Side-chain variants of a minibinder against the UPF0102 protein PFREUD_14250

The target was PFREUD_14250, a UPF0102 family protein from Actinomycetes, and the sequence used may represent one domain of it. The site combined the face of a helix, the loop and strand that followed it, and a stretch of strand near the C-terminus.

Target sequence: MSTLVTGRYGEDLAAEYLRGLGWTIVDRNWRCGSGELDIVAYEPVERTHTTVFVEVKYRTGRGFGDPLEAITATKRRHLRASCAQWLAEHGPTGVVRIDAIGIVGMRGSAPVLRHLRGLA

Starting minibinder, 79 residues: SKPEEPFESIEVIKEKKVDGYQISLLRFRSKEGTKYGALLGGPPYPNTTLWVPLKDEKELEAYLENFDEVFDELIEILQ

Modelled complex:
Amino acid sequence: MSTLVTGRYGEDLAAEYLRGLGWTIVDRNWRCGSGELDIVAYEPVERTHTTVFVEVKYRTGRGFGDPLEAITATKRRHLRASCAQWLAEHGPTGVVRIDAIGIVGMRGSAPVLRHLRGLA
Amino acid sequence: SKPEEPFESIEVIKEKKVDGYQISLLRFRSKEGTKYGALLGGPPYPNTTLWVPLKDEKELEAYLENFDEVFDELIEILQ
């Protein structure tokens, strides 16, 4: 199974999970000159929303590790630039946040998704 | 691309809270069908949530029948 096919499965699981939290998925795999945004979603907050940019990582293999541990300063810079571009094209929406979702396949069991709210 | 709306309904089938950890077994309904999952969180990891999608109602029933064991396994993964 190719990495692209596996990545799509992980993104679908992440989107399903976010919709289960009551979020609206407004974009997926949005591209610009500085990079790509995996998921852009609205988290409802009272009568408005927070715009959340969600980075999705799928780890194949054994054991449970932190799939988000390896996000470098360079990657974070490109992510922030892509988020700014998305906001420029879709208009200011108030509060924004960047989250990460890591997905690990477990041997003999269902995949497990770890959602980290707010990247430092 | 087109927005994907939240599920039309969310039902908590069962939940358990021990030592600050909370697990909930959930059923989500939409026009496209019904989905299931287990959600785990707790104070030691306040910004982290675990989600385990369950394939169908059979898996949900298995989780219900073995709820304590499943809870312990998921806490181990969260840590």

Every verdict on binding came from a prediction for the interface, so structures and outcomes alike were computed, not measured.

In the starting model, the binder's fourth strand paired with the target's backbone at L113 and H115, while its N-terminal loop lay across the target between E16 and R28. This design served as the current lead at the outset, and each trial was built on, and compared with, the lead of that moment.

1. The double mutation E4W/V52L scored far below the starting design. Binder E4, in the N-terminal loop, had rested against target I25, shared a backbone hydrogen bond with it and formed a salt bridge with target R28. Binder V52, on the fourth strand, had touched target V112. The variant could not be placed reliably. Lost charge or added bulk might have been responsible, but the two mutations could not be judged separately.

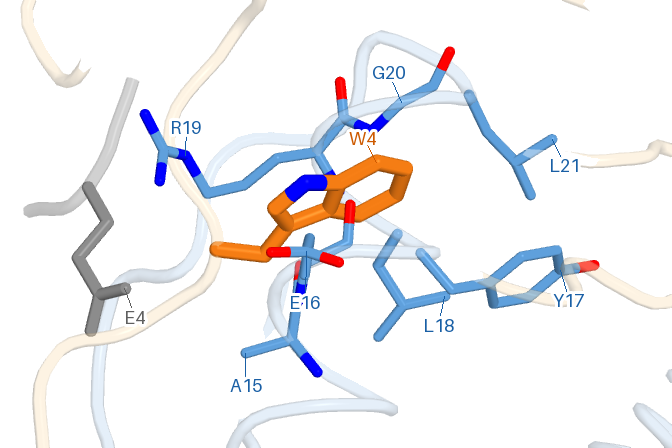
E4W overlaid on the earlier pose near target residues A15 to L21, with the old side chain in gray, the new one in orange and target residues in blue. Throughout, dashed lines are the polar contacts of just the one model drawn; a bond that most other predictions lack is treated as absent in the text.

2. For E32K, the predicted effect was strongly negative. Binder E32 sat in a loop and had only grazed target R19, yet with lysine there, no dependable complex emerged. So light a contact hardly explained the result, although a positive charge facing an arginine could plausibly have turned attraction into repulsion.

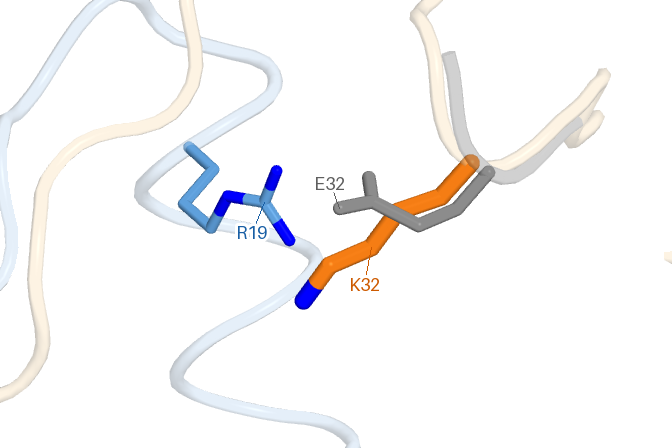
E32K overlaid on the earlier pose, beside target R19.

3. F28S underperformed in silico by a wide margin. From the binder's second strand, F28 had covered G20 in the target helix, and the serine variant had no trustworthy placement. Glycine has no side chain, so its partner must supply the bulk that fills the space above it. Serine was probably too small and polar to do that well.

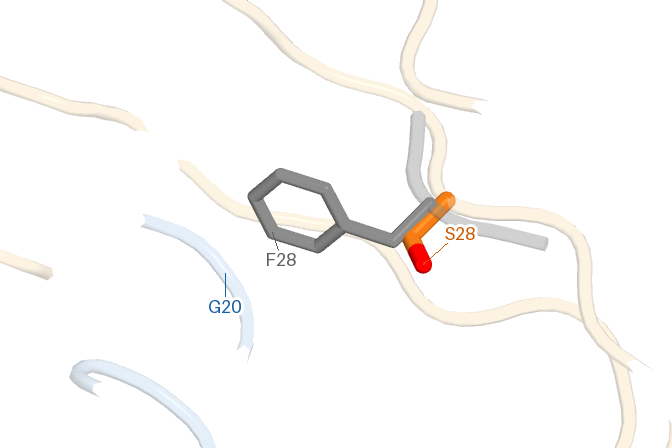
F28S superimposed on the earlier pose, with target G20.

4. With W51L, the design was much less likely to bind, by the model. Binder W51, on the fourth strand, had lain against target Y17 and L113 and hydrogen bonded to the L113 backbone, linking the helical and strand parts of the site. The variant's position on the target was uncertain. Leucine is also hydrophobic, but it presumably lacked the reach and broad face of the indole ring.

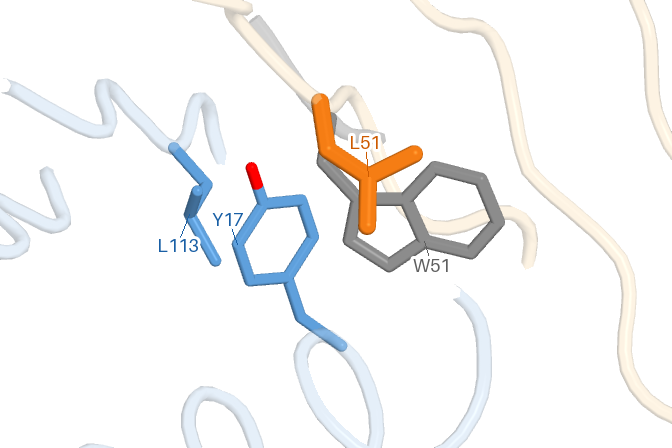
W51L with target residues Y17 and L113.

5. E4Q was computed to be highly unfavorable. No convincing arrangement remained in which to check the binder loop's contacts with target I25 and R28. Glutamine has nearly the size and shape of glutamate and the same backbone, but it carries no charge. The comparison therefore suggested that the salt bridge to R28 helped to anchor this loop.

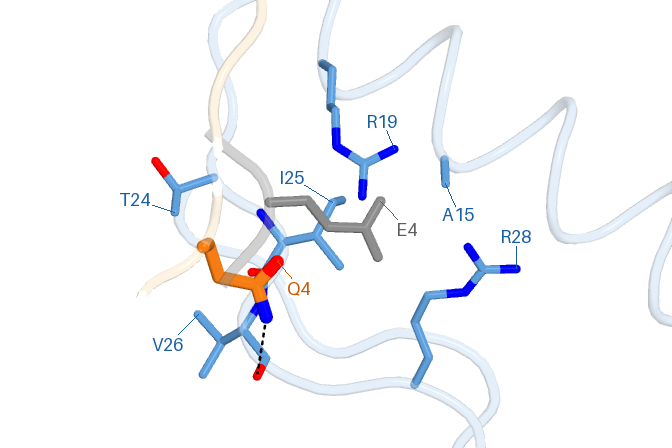
E4Q among target residues R19, T24, I25 and R28.

6. F28M greatly outperformed the starting design in silico and became the current lead. Binder M28 covered target G20, as the phenylalanine had, and binder P6 gained a contact with target T24. A flexible, unbranched methionine may have fitted the shallow surface over the glycine better than a rigid ring, letting the nearby loop settle. Unlike serine, it also retained substantial nonpolar bulk.

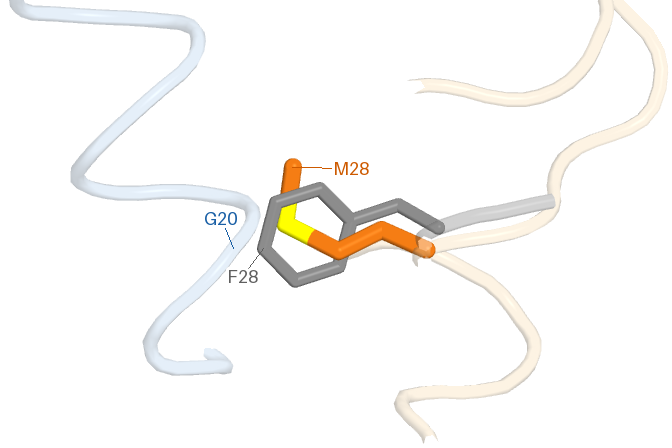
F28M opposite target G20.

7. T49W, made on the design carrying M28, scored far below that lead. Binder T49 had contributed to the strand pairing through a backbone hydrogen bond with target H115, and the variant yielded no reliable complex. Threonine is compact and beta-branched, which suits a strand. The much larger tryptophan may have crowded the seam where the two backbones met.

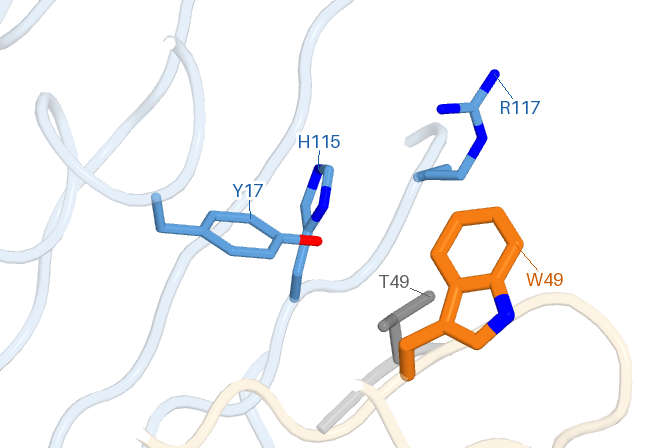
T49W overlaid on the earlier pose, with target Y17, H115 and R117.

8. The predicted effect of E4Y was large and negative. Where binder E4 had engaged target I25 and R28, the tyrosine variant could not be positioned with any certainty. An aromatic ring can in principle lie against isoleucine or stack with arginine, but it cannot form a salt bridge. Like glutamine and tryptophan, tyrosine removed the negative charge, which made that loss the simplest shared explanation.

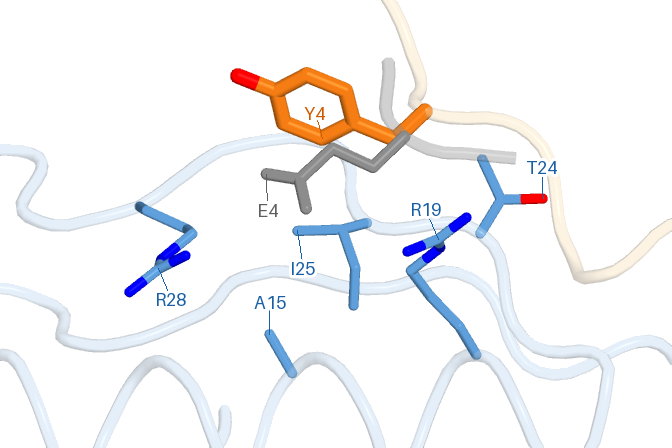
E4Y near target residues R19, T24, I25 and R28.

9. K35N/Y45H was computed to be favorable, and both mutations joined M28 in the current lead. On the binder's third strand, K35 had formed a salt bridge with target E16; N35 stayed against that glutamate and hydrogen bonded to it instead. Binder position 45, in a loop, had no lasting contact with the target before or after. Elsewhere, the binder helix engaged target R107, through packing by Y63 and a salt bridge from E73. A small shift in seating might have explained these gains, but neither mutation could be credited alone.

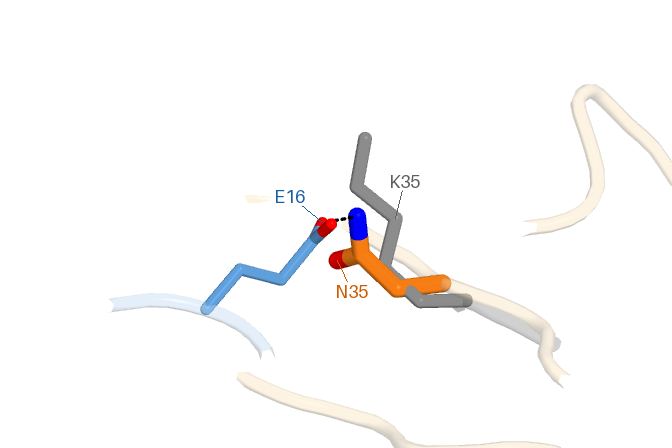
K35N beside target E16.

10. M28S/Y63Q underperformed the current lead heavily in silico. Binder S28 still touched target G20 and added a hydrogen bond to its backbone, while binder Q63 hydrogen bonded to target R107 in place of the tyrosine's packing. Binder I10 also reached target L21, and binder N35 bonded to the backbone of target E16. However, binder E4 lost its entire hold on target I25 and R28, and the new bonds apparently did not compensate. Serine at 28 had fared badly alone, though the share due to Y63Q remained unknown.

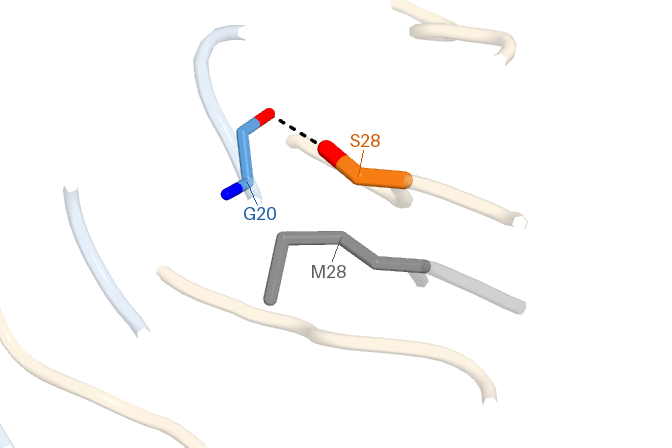
M28S with target G20.

11. I77Y made the design less likely to bind, by the model. Near the end of the binder helix, Y77 preserved both the packing against target V112 and the hydrogen bond from its backbone to target R114. The losses lay elsewhere: binder L39 parted from target L21, and binder L50 from target V112. The larger ring may have propped the surfaces apart, keeping its own contacts at the expense of others.

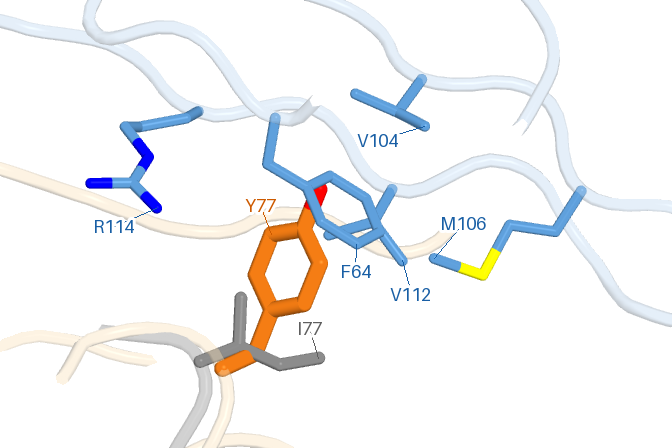
I77Y among target residues F64, V104, M106, V112 and R114.

12. Y63D scored far below the current lead. Binder Y63 had leaned on target R107, and the aspartate variant had no well-defined position on the target. An acid near an arginine can look attractive, but aspartate is short, offers little packing surface and is a weak helix former. Together with the trial that included glutamine here, this was consistent with a preference for an aromatic face against R107.

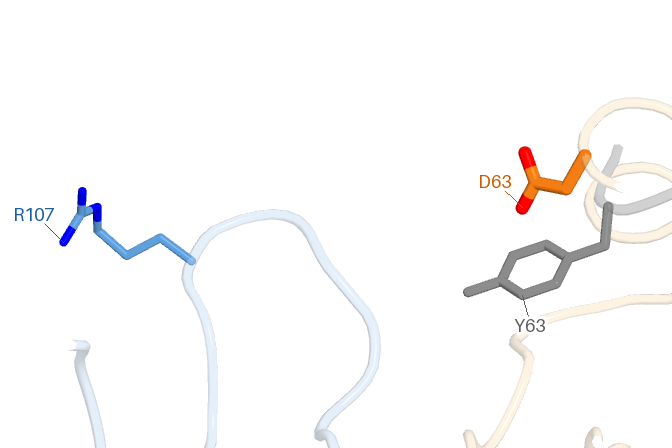
Y63D next to target R107.

13. I13V was essentially neutral in the prediction, and the current lead kept its isoleucine. This position on the binder's first strand made no persistent contact with the target in either form. Both side chains are hydrophobic and beta-branched, so removing a single carbon probably left the strand much as it had been.

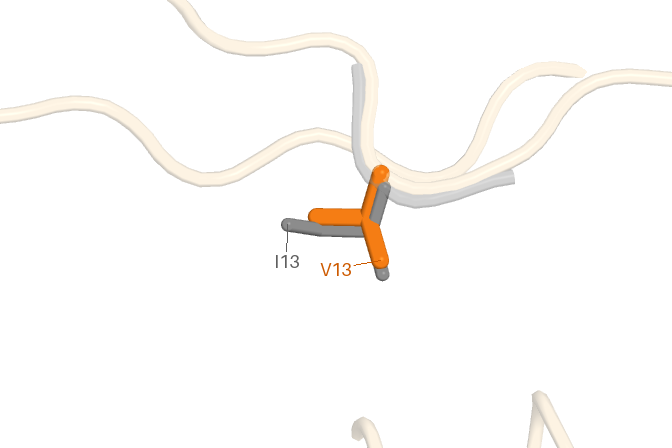
I13V, with no target residue close enough to be shown.

14. L74F was computed to be unfavorable. Binder L74, in the helix, had only brushed target V112, and F74 made no consistent contact with the target. Binder L50 and I77 both came away from target V112, and binder L39 from target L21. As with I77Y, an aromatic ring in this part of the helix seemed to disturb the fit of the surrounding aliphatic side chains.

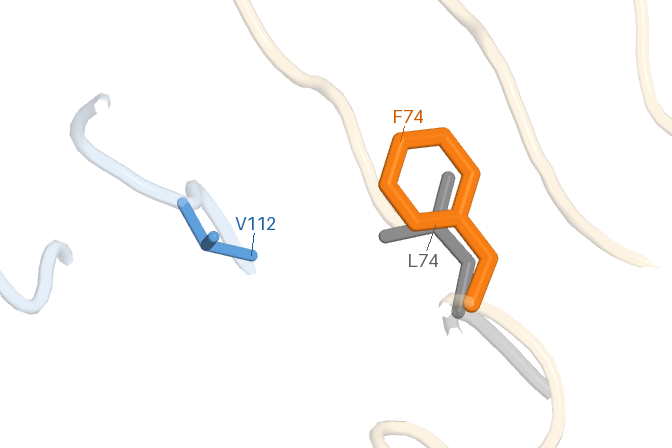
L74F near target V112.

15. E5K/P6S had a strongly negative predicted effect. Binder K5 kept the hydrogen bond to target R19, which came from its backbone. Binder P6 had nestled against target G22, W23 and T24, whereas S6 reached only G22. Packing also disappeared between binder N35, L50 and Y63 and target E16, V112 and R107, respectively. Losing proline may have loosened the loop, and lysine may have been repelled by R19, but the trial did not distinguish these possibilities.

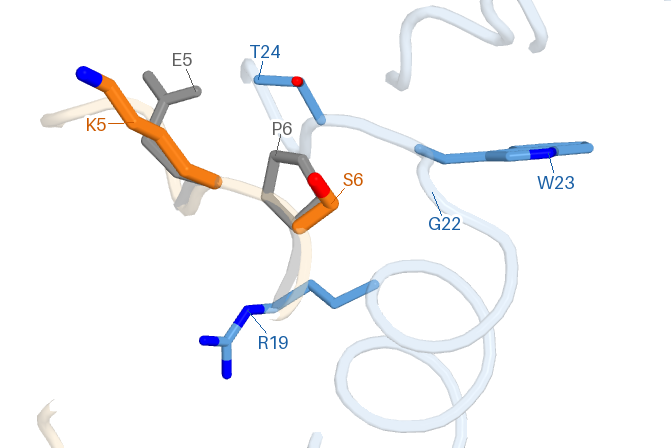
E5K/P6S with target residues R19, G22, W23 and T24.

16. L64K underperformed the current lead in silico. Neither side chain at this binder helix position stayed in touch with the target. Even so, binder P6, L39 and L50 lost their respective contacts with target T24, L21 and V112. The effect was presumably indirect, perhaps because the leucine supported the binder's own fold in a way that a charged lysine could not.

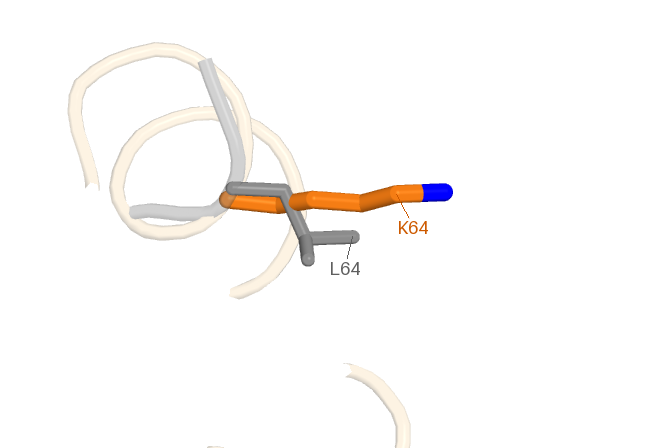
L64K, with no target residue within drawing distance.

17. By the model, T49Y/L50E was far less likely to bind than the current lead. Binder T49 had touched target Y17 and paired with the backbone of target H115, while binder L50 had lain against target V112 and R114. No credible complex was obtained. Tyrosine might have crowded the seam, as suspected for tryptophan, and glutamate removed nonpolar surface from beside a valine. Either or both could have outweighed any attraction to R114.

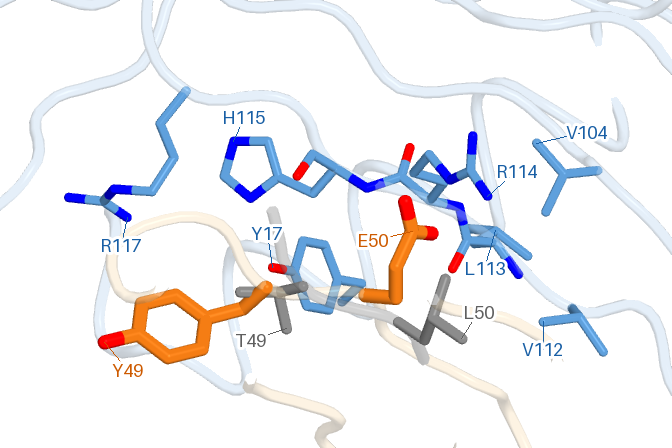
T49Y/L50E overlaid on the earlier pose, with target residues including Y17, V112, R114 and H115.

18. I10L scored below the current lead. On the binder's first strand, I10 had sat against target G20, which L10 only skimmed. Binder N35 also stopped packing against target E16, and binder L39 against target L21. Since leucine and isoleucine are isomers, the difference probably lay in shape, with branching next to the backbone better suited to this strand and the surface over the glycine.

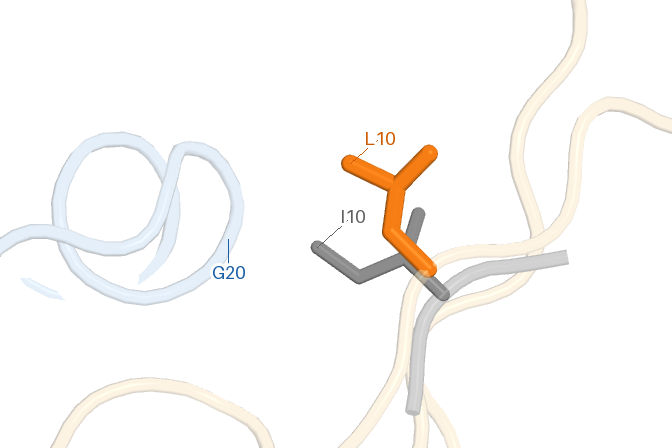
I10L opposite target G20.

19. M28F, which restored the original residue, was computed to be very unfavorable. Binder F28 still covered target G20, but binder I10 no longer reached it, so the rigid ring may have held its neighbor away. The result agreed with trial 6: methionine outperformed phenylalanine in silico both with and without K35N/Y45H.

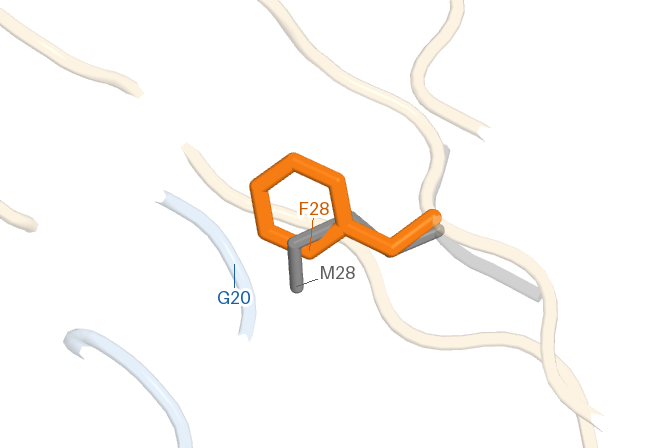
M28F beside target G20.

The best design overall came from trial 9 and carried F28M/K35N/Y45H. It scored far above the start, and its interface was predicted with confidence.

Final sequence: SKPEEPFESIEVIKEKKVDGYQISLLRMRSKEGTNYGALLGGPPHPNTTLWVPLKDEKELEAYLENFDEVFDELIEILQ

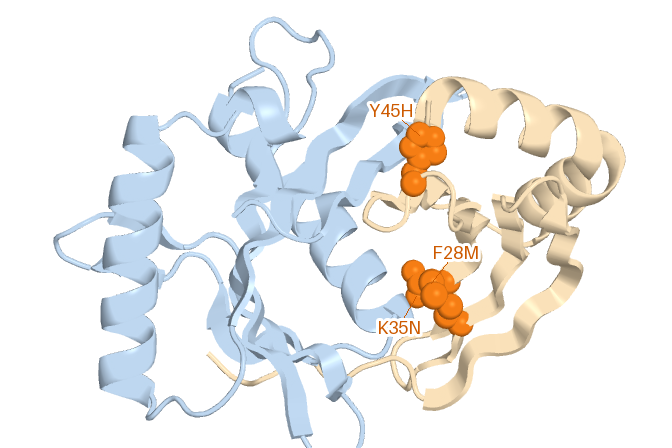
The final complex, with the target in pale blue, the binder in pale orange and the side chains of F28M/K35N/Y45H as orange spheres.

So what did this target want from a binder? Along its helix and the adjoining loop and strand, the predictions favored a close nonpolar fit over target G20, supplied by a flexible methionine at binder position 28 and an isoleucine at 10. They favored acidic side chains at binder positions 4 and 32, facing target R28 and R19. Binder P6 against target G22 to T24, and binder N35 at target E16, belonged to the preferred arrangement too, although each was tested only within a double mutation.

Toward the target's C-terminus, the predictions favored a paired binder strand with a compact T49 and a broad W51 spanning target Y17 and L113. Aliphatic binder residues L50, V52 and I77 surrounded target V112, while the binder's aromatic Y63 and acidic E73 met target R107. The changes to avoid, by the model, were removing the acids at binder positions 4 and 32, placing serine or phenylalanine at 28, shrinking the rings at 51 and 63, adding aromatic bulk at 49, 74 or 77, and putting lysine at 64.